User: The target is a GIY-YIG domain-containing protein from Alphaproteobacteria: MSRRFPFIAVYMMSSRPGGPLYTGVTADLNRRIYEHQSGLADGFTRKYNCKMLVWYEMHDLMGAAIQREKRIKKYPRRWKVNLIEAMNPEWRDLSETLWHN

The starting binder is a nanobody: DVQLVESGGGLVQPGGSLRLSCAASGRTDSIRVMGWFRQAPGKEREFIGAIFLSREKYYYAVSEKGRFTISRDNSKNTLYLQMNSLRPEDTAVYYCAASSRSYVNIGTGGFEYWGQGTLVTVSS

Computed backbone of the complex, before any changes:
């Protein structure tokens, strides 16, 4: 039987294909995306209406996820777009296909 | 260098069950994540589920709705996929994948090692 585990992830949100990008890290991606889409998260994603999950990377350990998120935040936009398009070339909202435990 | 060999594929009737195996060999102590994917003809490779081996954390694609279960034997060199209530749309080549990294995504670049696949055909 699967146990319930935190869905640790680094992720990016946008409002549209090619739109503004928000990079984040969370211990629970499913909850965090719900917060973004429900308008419960403040800041950049609320200001720019970034409710689409366009990229994510699942991690085993939160410490590693935090370091990865810090590096990705400093990427030029083109590098962030490269990450997105390698797995999600159509910029679909991935929240509908998220993993569960 | 890790080798993965899937087995257990075959022909099964709708509603049936099948268990796939993935035997890992080589530098198996370096593996941190293993997973299952499938690819139906003319479709993109689809994530099924994965296990992070350190704490045995299991994750499944939401589309599976509890029909598929990932498990391991005690040796931890073999990964299983138990598939129940099979339907014709489950017909695909099923792939085992592994990574030495502590992170993955559903893109094929997220896993470093891949098996050759095993065909599952669900007859209508």
């Amino acid at each position: 039987m699967s146990r319930r585990f935190p869905f640790i992830a680094v992720y990016m949100m946008s409002s549209r294909p090619g739109g503004p990008l928000y990079t984040g890290v969370t211990a629970d991606l499913n909850r965090r995306i719900y917060e973004h889409q429900s308008g419960l998260a403040d800041g950049f994603t609320r200001k720019y209406n970034c409710k689409m999950l366009v990229w994510y990377e699942m991690h085993d350990l939160m410490g590693a996820a935090i370091q990865r998120e810090k590096r990705i935040k400093k990427y030029p936009r083109r590098w962030k777009v490269n990450l997105i398009e390698a797995m999600n070339p159509e910029w679909r909202d991935l929240s509908e296909t998220l993993w569960h435990n | 260098d890790v080798q993965l060999v899937e087995s257990g594929g075959g022909l099964v009737q709708p509603g049936g069950s099948l268990r796939l195996s993935c035997a890992a060999s080589g530098r198996t102590d370096s593996i941190r994540v293993m997973g299952w994917f499938r690819q139906a003809p003319g479709k993109e490779r689809e994530f099924i589920g994965a296990i992070f081996l350190s704490r045995e954390k299991y994750y499944y694609a939401v589309s599976e709705k509890g029909r598929f279960t990932i498990s391991r034997d005690n040796s931890k060199n073999t990964l299983y996929l138990q598939m129940n209530s099979l339907r014709p749309e489950d017909t695909a080549v099923y792939y085992c994948a592994a990574s030495s990294r502590s992170y993955v995504n559903i893109g094929t670049g997220g896993f470093e090692y891949w098996g050759q696949g095993t065909l599952v055909t669900v007859s209508s």

Where do they meet?

Advisor: The nanobody covers the target's strand and loop from Glu57 to Asp60, along with Phe5, Pro6, Met87 and the tail around Trp99. Numbering runs sequentially along each chain, without an antibody scheme. All structures and outcomes here are computed predictions, with no binding measurements behind them.

User: The first step puts lysine in place of Phe52, serine in place of Lys57, arginine in place of Ser102 and tyrosine in place of Ile106. What happens?

Advisor: In the binder's CDR2, Phe52 rests on target Met58, His59 and Asp60, while Lys57 forms a salt bridge with Asp60. In CDR3, Ser102 bonds to that aspartate's backbone and Ile106 touches target Trp99. The calculation strongly disfavors the combination and yields no reliable pose, so no single replacement can be blamed.

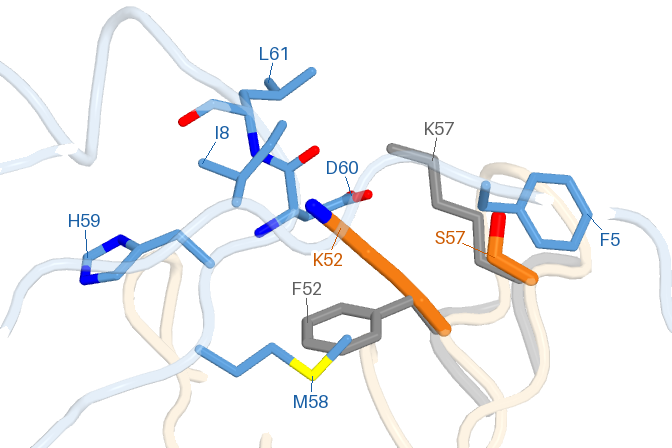
Lysine in place of Phe52 and serine in place of Lys57, overlaid on the earlier pose near target Phe5 and Asp60, with old side chains gray, new ones orange and target residues blue. In every panel, a dashed line is a polar contact in that particular model; the text counts only contacts that most of the models share.

User: What about methionine in place of Ile106 alone?

Advisor: Isoleucine lies against target Trp99. The replacement is predicted to be neutral, so the start remains the baseline. Methionine meets the same tryptophan, apparently offering an equivalent nonpolar surface.

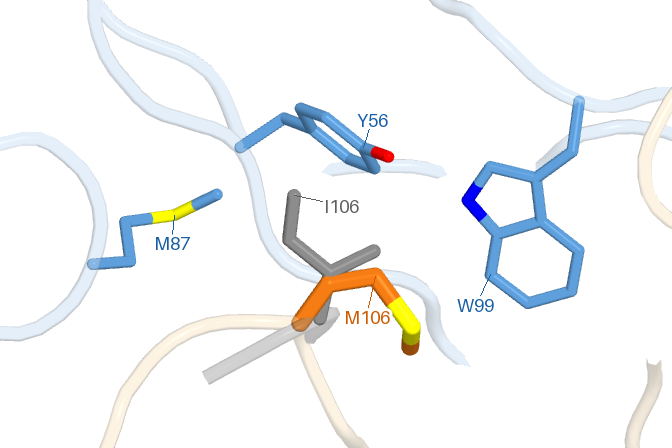
Methionine in place of Ile106, near target Trp99.

User: And glycine in place of Ser102?

Advisor: Serine makes a backbone hydrogen bond with target Asp60. Predicted affinity increases, and glycine joins the baseline. That bond survives, and binder Arg32 takes over the salt bridge to Asp60 from Lys57. Glycine's small size and flexibility may let the loops settle around the aspartate.

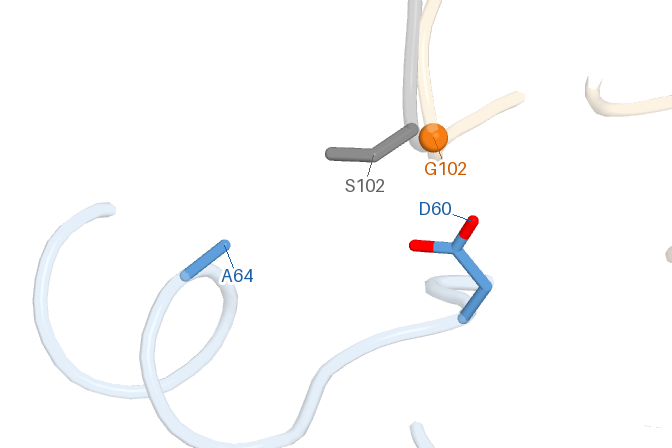
Glycine in place of Ser102, near target Asp60 and Ala64.

User: Next, lysine in place of Ser54 and phenylalanine in place of Val104?

Advisor: Ser54 in CDR2 only grazes target Asp60, while Val104 in CDR3 pairs with the backbone of target Met58. The calculation favors this step, and both replacements carry forward. Lysine finds no lasting partner, whereas phenylalanine keeps the pairing and adds packing against target Met58 and Trp99. The ring is the likelier contributor, though its effect is not isolated.

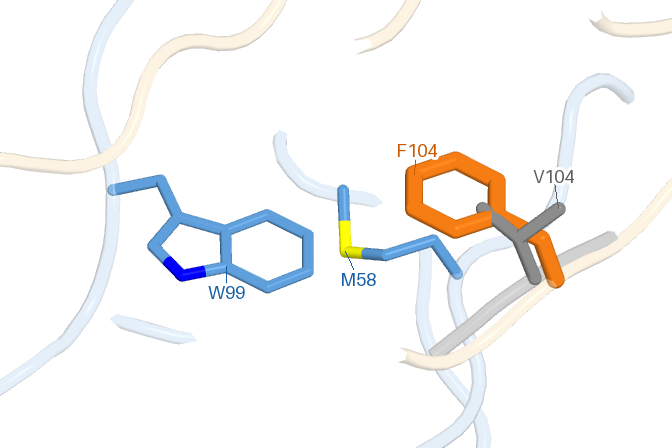
Phenylalanine in place of Val104, near target Met58 and Trp99.

User: How about alanine in place of Tyr58, proline in place of both Tyr103 and Ile106, and tyrosine in place of Phe104?

Advisor: Binder Tyr58 makes little contact, but the CDR3 residues cover target Glu57, Met58, His59 and Trp99. This set is predicted to be highly deleterious, with no dependable pose. Proline restricts the backbone and lacks an amide hydrogen, so it might disrupt pairing with the target strand.

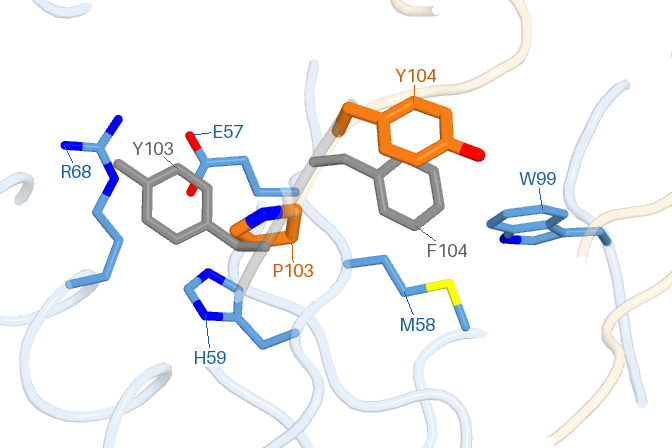
Proline in place of Tyr103 and tyrosine in place of Phe104, near target Glu57, Met58 and His59.

User: And just valine in place of Tyr103?

Advisor: Tyrosine lies across target Glu57 and His59. Predicted affinity decreases sharply. Valine still touches both, but binder Arg55 loses its salt bridge to target Asp60, and framework Phe47 leaves target Trp99. A broad ring may support the surrounding interface better than a short, branched side chain.

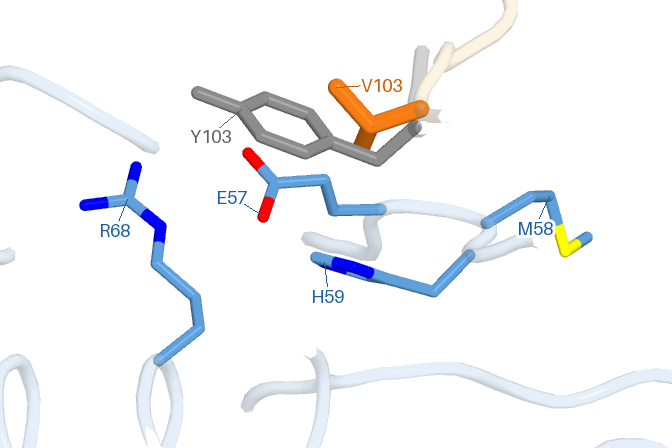
Valine in place of Tyr103, near target Glu57 and His59.

User: What of asparagine in place of Lys57, serine in place of Gly102, valine in place of Ile106 and leucine in place of Gly107?

Advisor: Lys57 and Gly102 bond to target Asp60, Ile106 meets target Trp99, and Gly107 skims target Met87. The variant is far inferior by the score. Leucine gains packing against target Met87 and Leu94, but asparagine hardly reaches the target and valine moves to target Tyr56. Losing the lysine's bonds and undoing the helpful glycine probably both cost something.

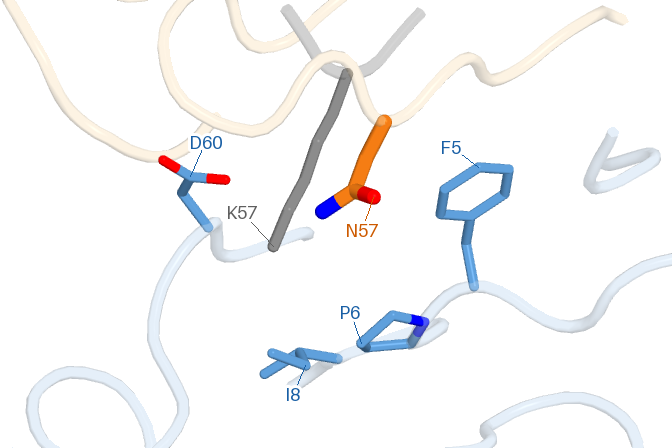
Asparagine in place of Lys57, near target Phe5, Pro6 and Asp60.

User: Then serine in place of Lys54, phenylalanine in place of both Lys57 and Tyr103, and methionine in place of Ile106?

Advisor: Lys54 has no stable partner, Lys57 engages target Phe5 and Asp60, Tyr103 covers target Glu57 and His59, and Ile106 touches target Trp99. This step is predicted to be beneficial and becomes the baseline. The pose shifts: Phe57 lies against target Arg3, Pro6 and His100, and Met106 against target Tyr56, Thr97 and Leu98. Phe103 keeps the tyrosine's partners, while Ser54 makes little contact. The new packing plausibly explains the gain, but the credit belongs to the group, and methionine alone is neutral in the earlier setting.

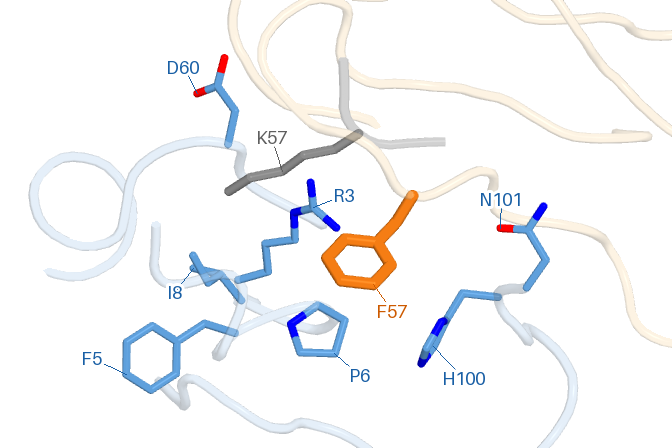
Phenylalanine in place of Lys57, near target Arg3, Pro6 and His100.

User: What does glutamine in place of Tyr58 do?

Advisor: This CDR2 tyrosine now touches target Asn101 and bonds to it through the backbone. Predicted affinity is essentially unchanged, and the baseline stays. Glutamine keeps the backbone pairing and forms a side-chain hydrogen bond to Asn101, without evident benefit.

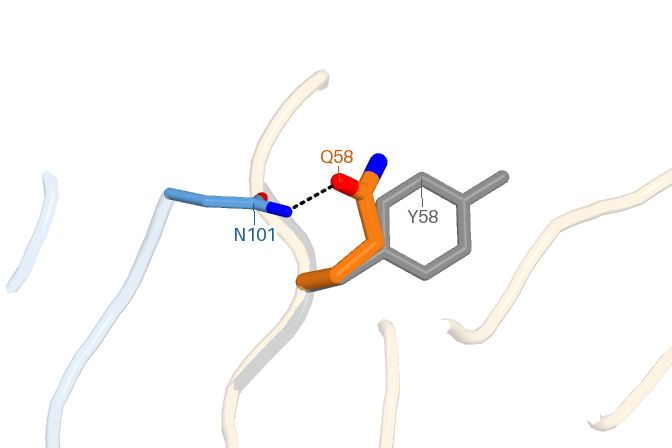
Glutamine in place of Tyr58, beside target Asn101.

User: And glutamate in place of Tyr58?

Advisor: The same hold on target Asn101 is at stake. This is also predicted to be neutral, so tyrosine stays. Glutamate preserves the contacts and adds a hydrogen bond, suggesting that backbone placement matters more here than the ring.

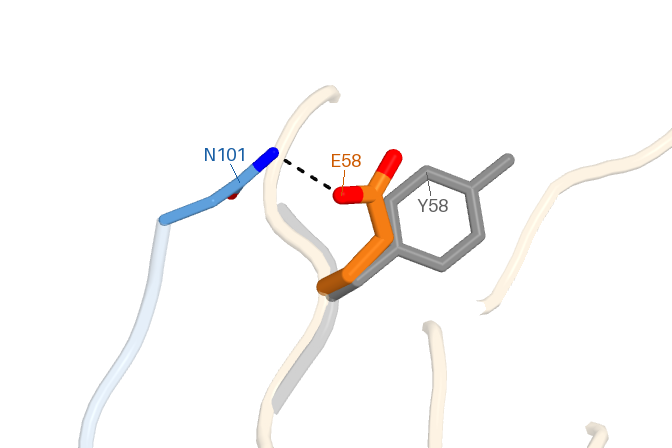
Glutamate in place of Tyr58, beside target Asn101.

User: How does isoleucine in place of Tyr59 fare?

Advisor: This CDR2 tyrosine sits among target Pro6, Phe7, Met58, Leu98 and His100, hydrogen bonding to the backbone of Pro6. The replacement is expected to hurt. Isoleucine retains only Phe7 and Met58, and neighboring binder residues lose contacts too. It probably lacks both the reach and the hydroxyl this pocket suits.

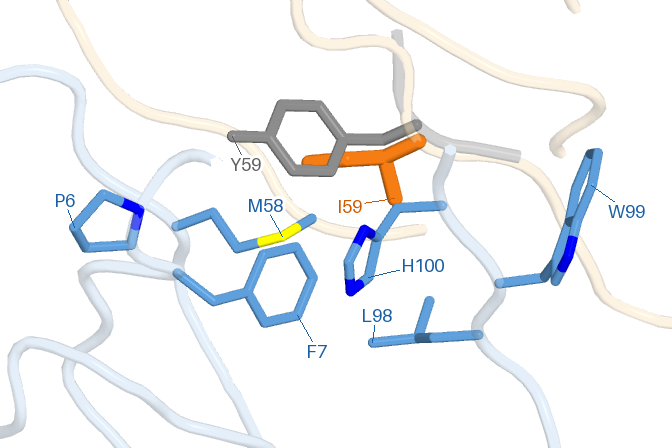
Isoleucine in place of Tyr59, near target Pro6, Phe7 and Met58.

User: Suppose valine goes in place of Arg32, asparagine in place of Phe52, aspartate in place of Phe104 and tryptophan in place of Met106?

Advisor: Arg32 in CDR1 pairs with target Asp60, both phenylalanines touch target Met58, and Met106 meets target Tyr56, Thr97 and Leu98. The calculation heavily disfavors the set and cannot place the binder reliably. Removing a salt bridge while surrounding a nonpolar methionine with polar groups is a possible cause.

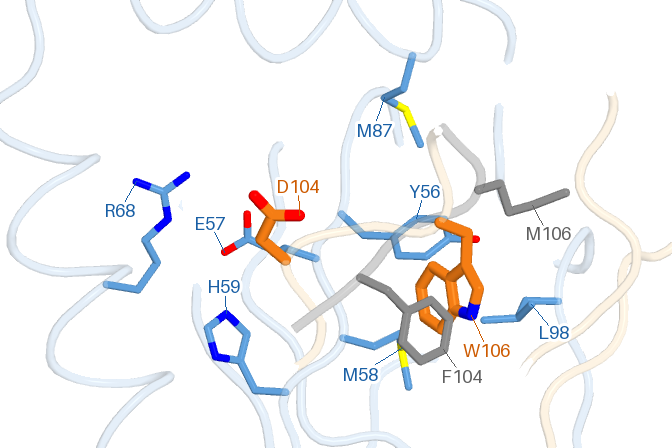
Aspartate in place of Phe104 and tryptophan in place of Met106, overlaid on the earlier pose near target Tyr56, Met58 and Leu98.

User: What about histidine in place of Phe52 and leucine in place of Phe57?

Advisor: Phe52 covers target Met58 through Asp60, and Phe57 covers target Arg3, Pro6 and His100. Predicted affinity decreases greatly. Histidine keeps its partners and adds a bond to the backbone of Met58, but leucine merely brushes Pro6, and nearby CDR2 hydrogen bonds disappear. The Phe57 ring may brace that loop, although histidine could share the blame.

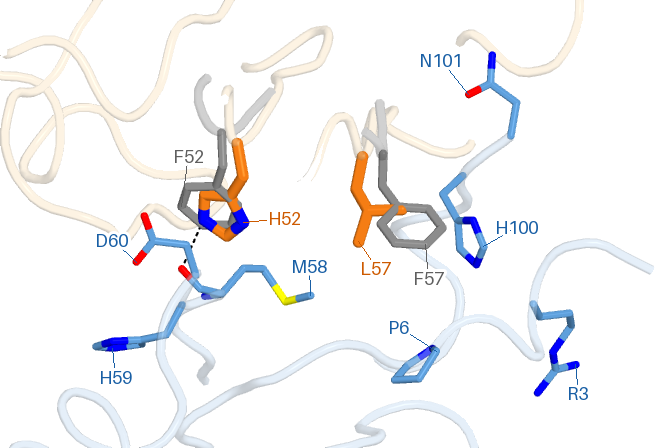
Histidine in place of Phe52 and leucine in place of Phe57, near target Pro6 and Met58.

User: And tyrosine in place of Arg32 with valine in place of Met106?

Advisor: Arginine offsets the charge of target Asp60, and methionine reaches target Tyr56, Thr97 and Leu98. The pair is inferior by the score. The new tyrosine has no lasting contact, and valine seems too short to pack well. Binder Ser54 and Arg55 form bonds to Asp60, apparently without making up the loss.

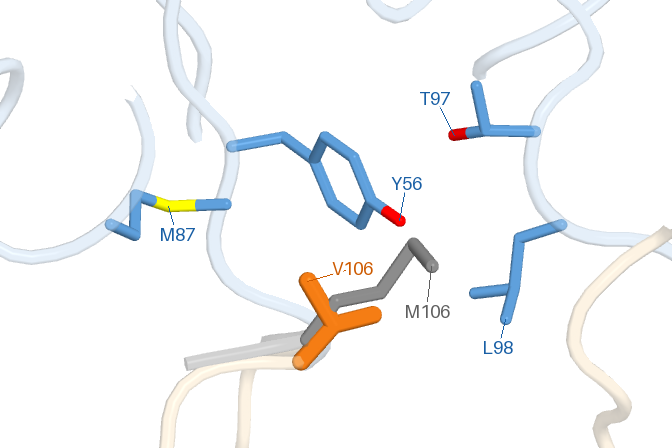
Valine in place of Met106, near target Tyr56 and Leu98.

User: Next, arginine in place of Tyr58 and phenylalanine in place of Gly102?

Advisor: These positions pair with the target backbone at Asn101 and Asp60, respectively. The step is expected to hurt badly. Both pairings vanish, as does binder Arg32's salt bridge. A bulky ring may crowd the space around Asp60, but arginine's part cannot be separated.

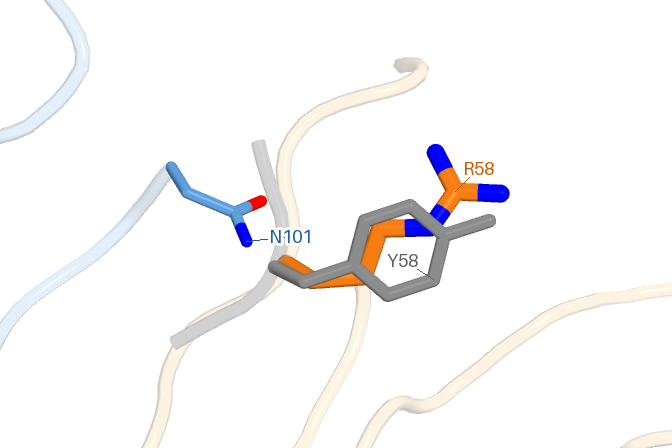
Arginine in place of Tyr58, near target Asn101.

User: What follows from serine in place of Arg32 and tryptophan in place of Phe104?

Advisor: Arg32 bridges to target Asp60, and Phe104 rests on target Met58. The combination is predicted to be deleterious. Tryptophan keeps the contacts and also reaches target Leu98, while serine finds no steady partner. The lost charge pair may outweigh the added packing, or the larger ring may fit less well.

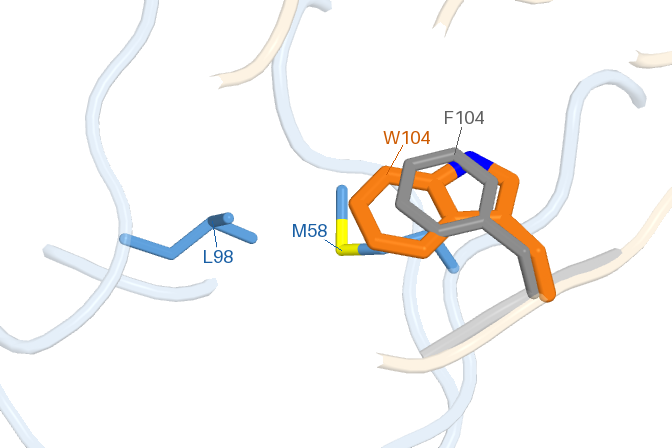
Tryptophan in place of Phe104, near target Met58 and Leu98.

User: And tyrosine in place of Phe104 by itself?

Advisor: Phenylalanine holds target Met58 through both backbone and ring. The calculation disfavors the replacement. Tyrosine does the same, so the local contacts do not explain the result. Binder Phe47, Phe57 and Tyr59 each lose some packing, hinting that accommodating the hydroxyl disturbs the wider fit.

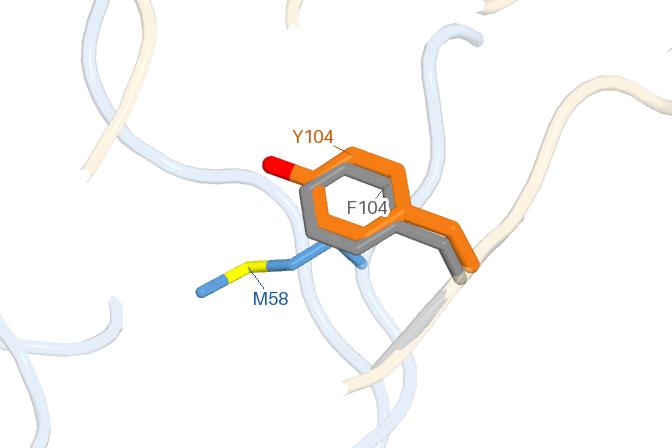
Tyrosine in place of Phe104, beside target Met58.

User: What if histidine in place of Gly102 accompanies tyrosine in place of Phe104?

Advisor: The baseline residues bond to the backbones of target Asp60 and Met58. Predicted affinity decreases. Both bonds persist, and histidine adds contacts with target Asp60 and Leu61, but binder Arg32 loses its salt bridge. Tyrosine alone is already unfavorable, and histidine does not rescue it.

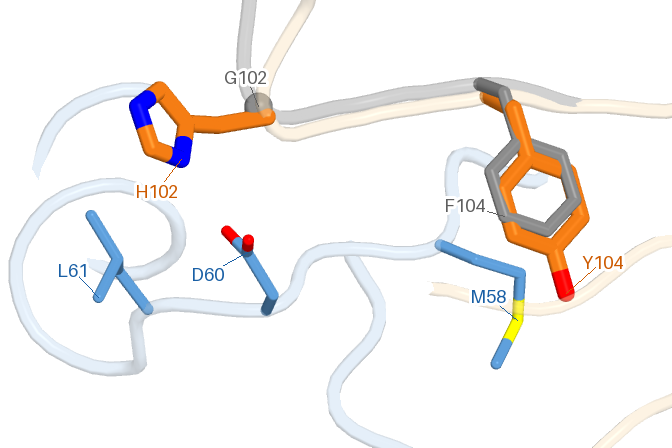
Histidine in place of Gly102 and tyrosine in place of Phe104, near target Met58, Asp60 and Leu61.

User: How about asparagine in place of Arg32, lysine in place of Phe52, arginine in place of Gly102 and tyrosine in place of Phe103?

Advisor: The first three surround target Asp60, and Phe103 lies on target Glu57 and His59. The variant is much inferior by the score. Lysine forms a salt bridge to Asp60, but Arg32's bridge and Phe52's packing are gone. The new arginine and tyrosine retain the earlier contacts. Positive charge here seems a poor substitute for aromatic packing, though no replacement is isolated.

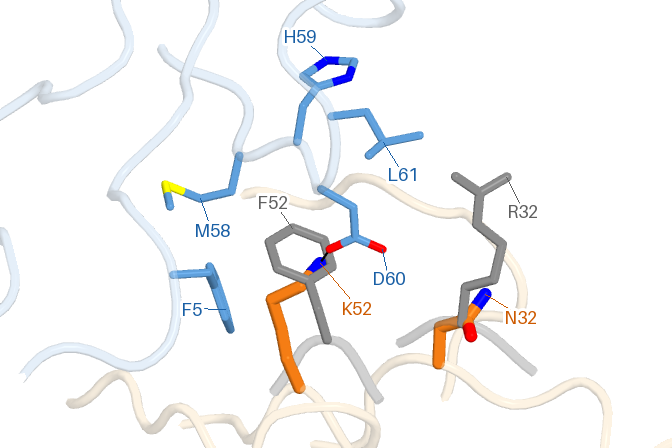
Lysine in place of Phe52 and asparagine in place of Arg32, near target Met58, His59 and Asp60.

User: Which design is best overall, and what does this target want?

Advisor: The baseline from the eighth step is far superior to the start by the score, with a confidently predicted interface. It differs by Phe57, Gly102, Phe103, Phe104 and Met106: DVQLVESGGGLVQPGGSLRLSCAASGRTDSIRVMGWFRQAPGKEREFIGAIFLSREFYYYAVSEKGRFTISRDNSKNTLYLQMNSLRPEDTAVYYCAASSRGFFNMGTGGFEYWGQGTLVTVSS

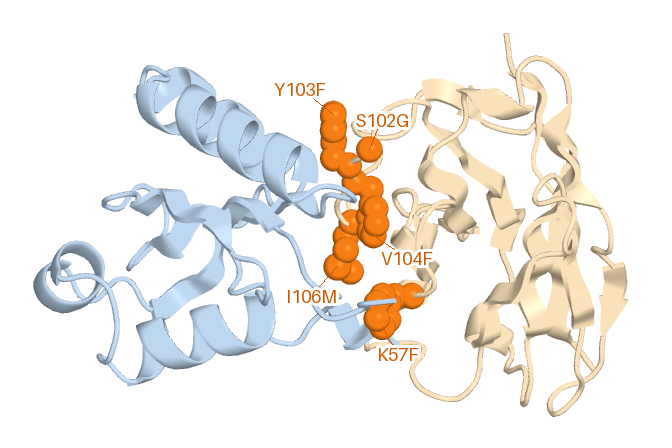
The whole final complex, with the target pale blue, the binder pale orange and side chains that differ from the start as orange spheres.

The predictions favor a CDR3 that pairs with the target backbone at Met58 and Asp60. On the binder, that means glycine at 102, an aromatic ring at 103, phenylalanine at 104 and probably a long, flexible nonpolar side chain at 106.

In CDR2, they favor Phe52 over target Met58 through Asp60, Phe57 against target Arg3, Pro6 and His100, and Tyr59 bonded to target Pro6. Binder position 58 accepts tyrosine, glutamine or glutamate, all of which keep the backbone pairing with the target's tail that framework Tyr60 and Val62 extend. Binder Arg32 and Glu56 supply countercharges for target Asp60 and Arg3, respectively.

Single replacements argue against valine at binder position 103, isoleucine at 59 and tyrosine at 104. Less certainly, the combined steps argue against bulk at 102, prolines in CDR3, polar residues at 52 and removing Arg32. An added contact seldom improves the prediction when existing packing or backbone pairing is lost.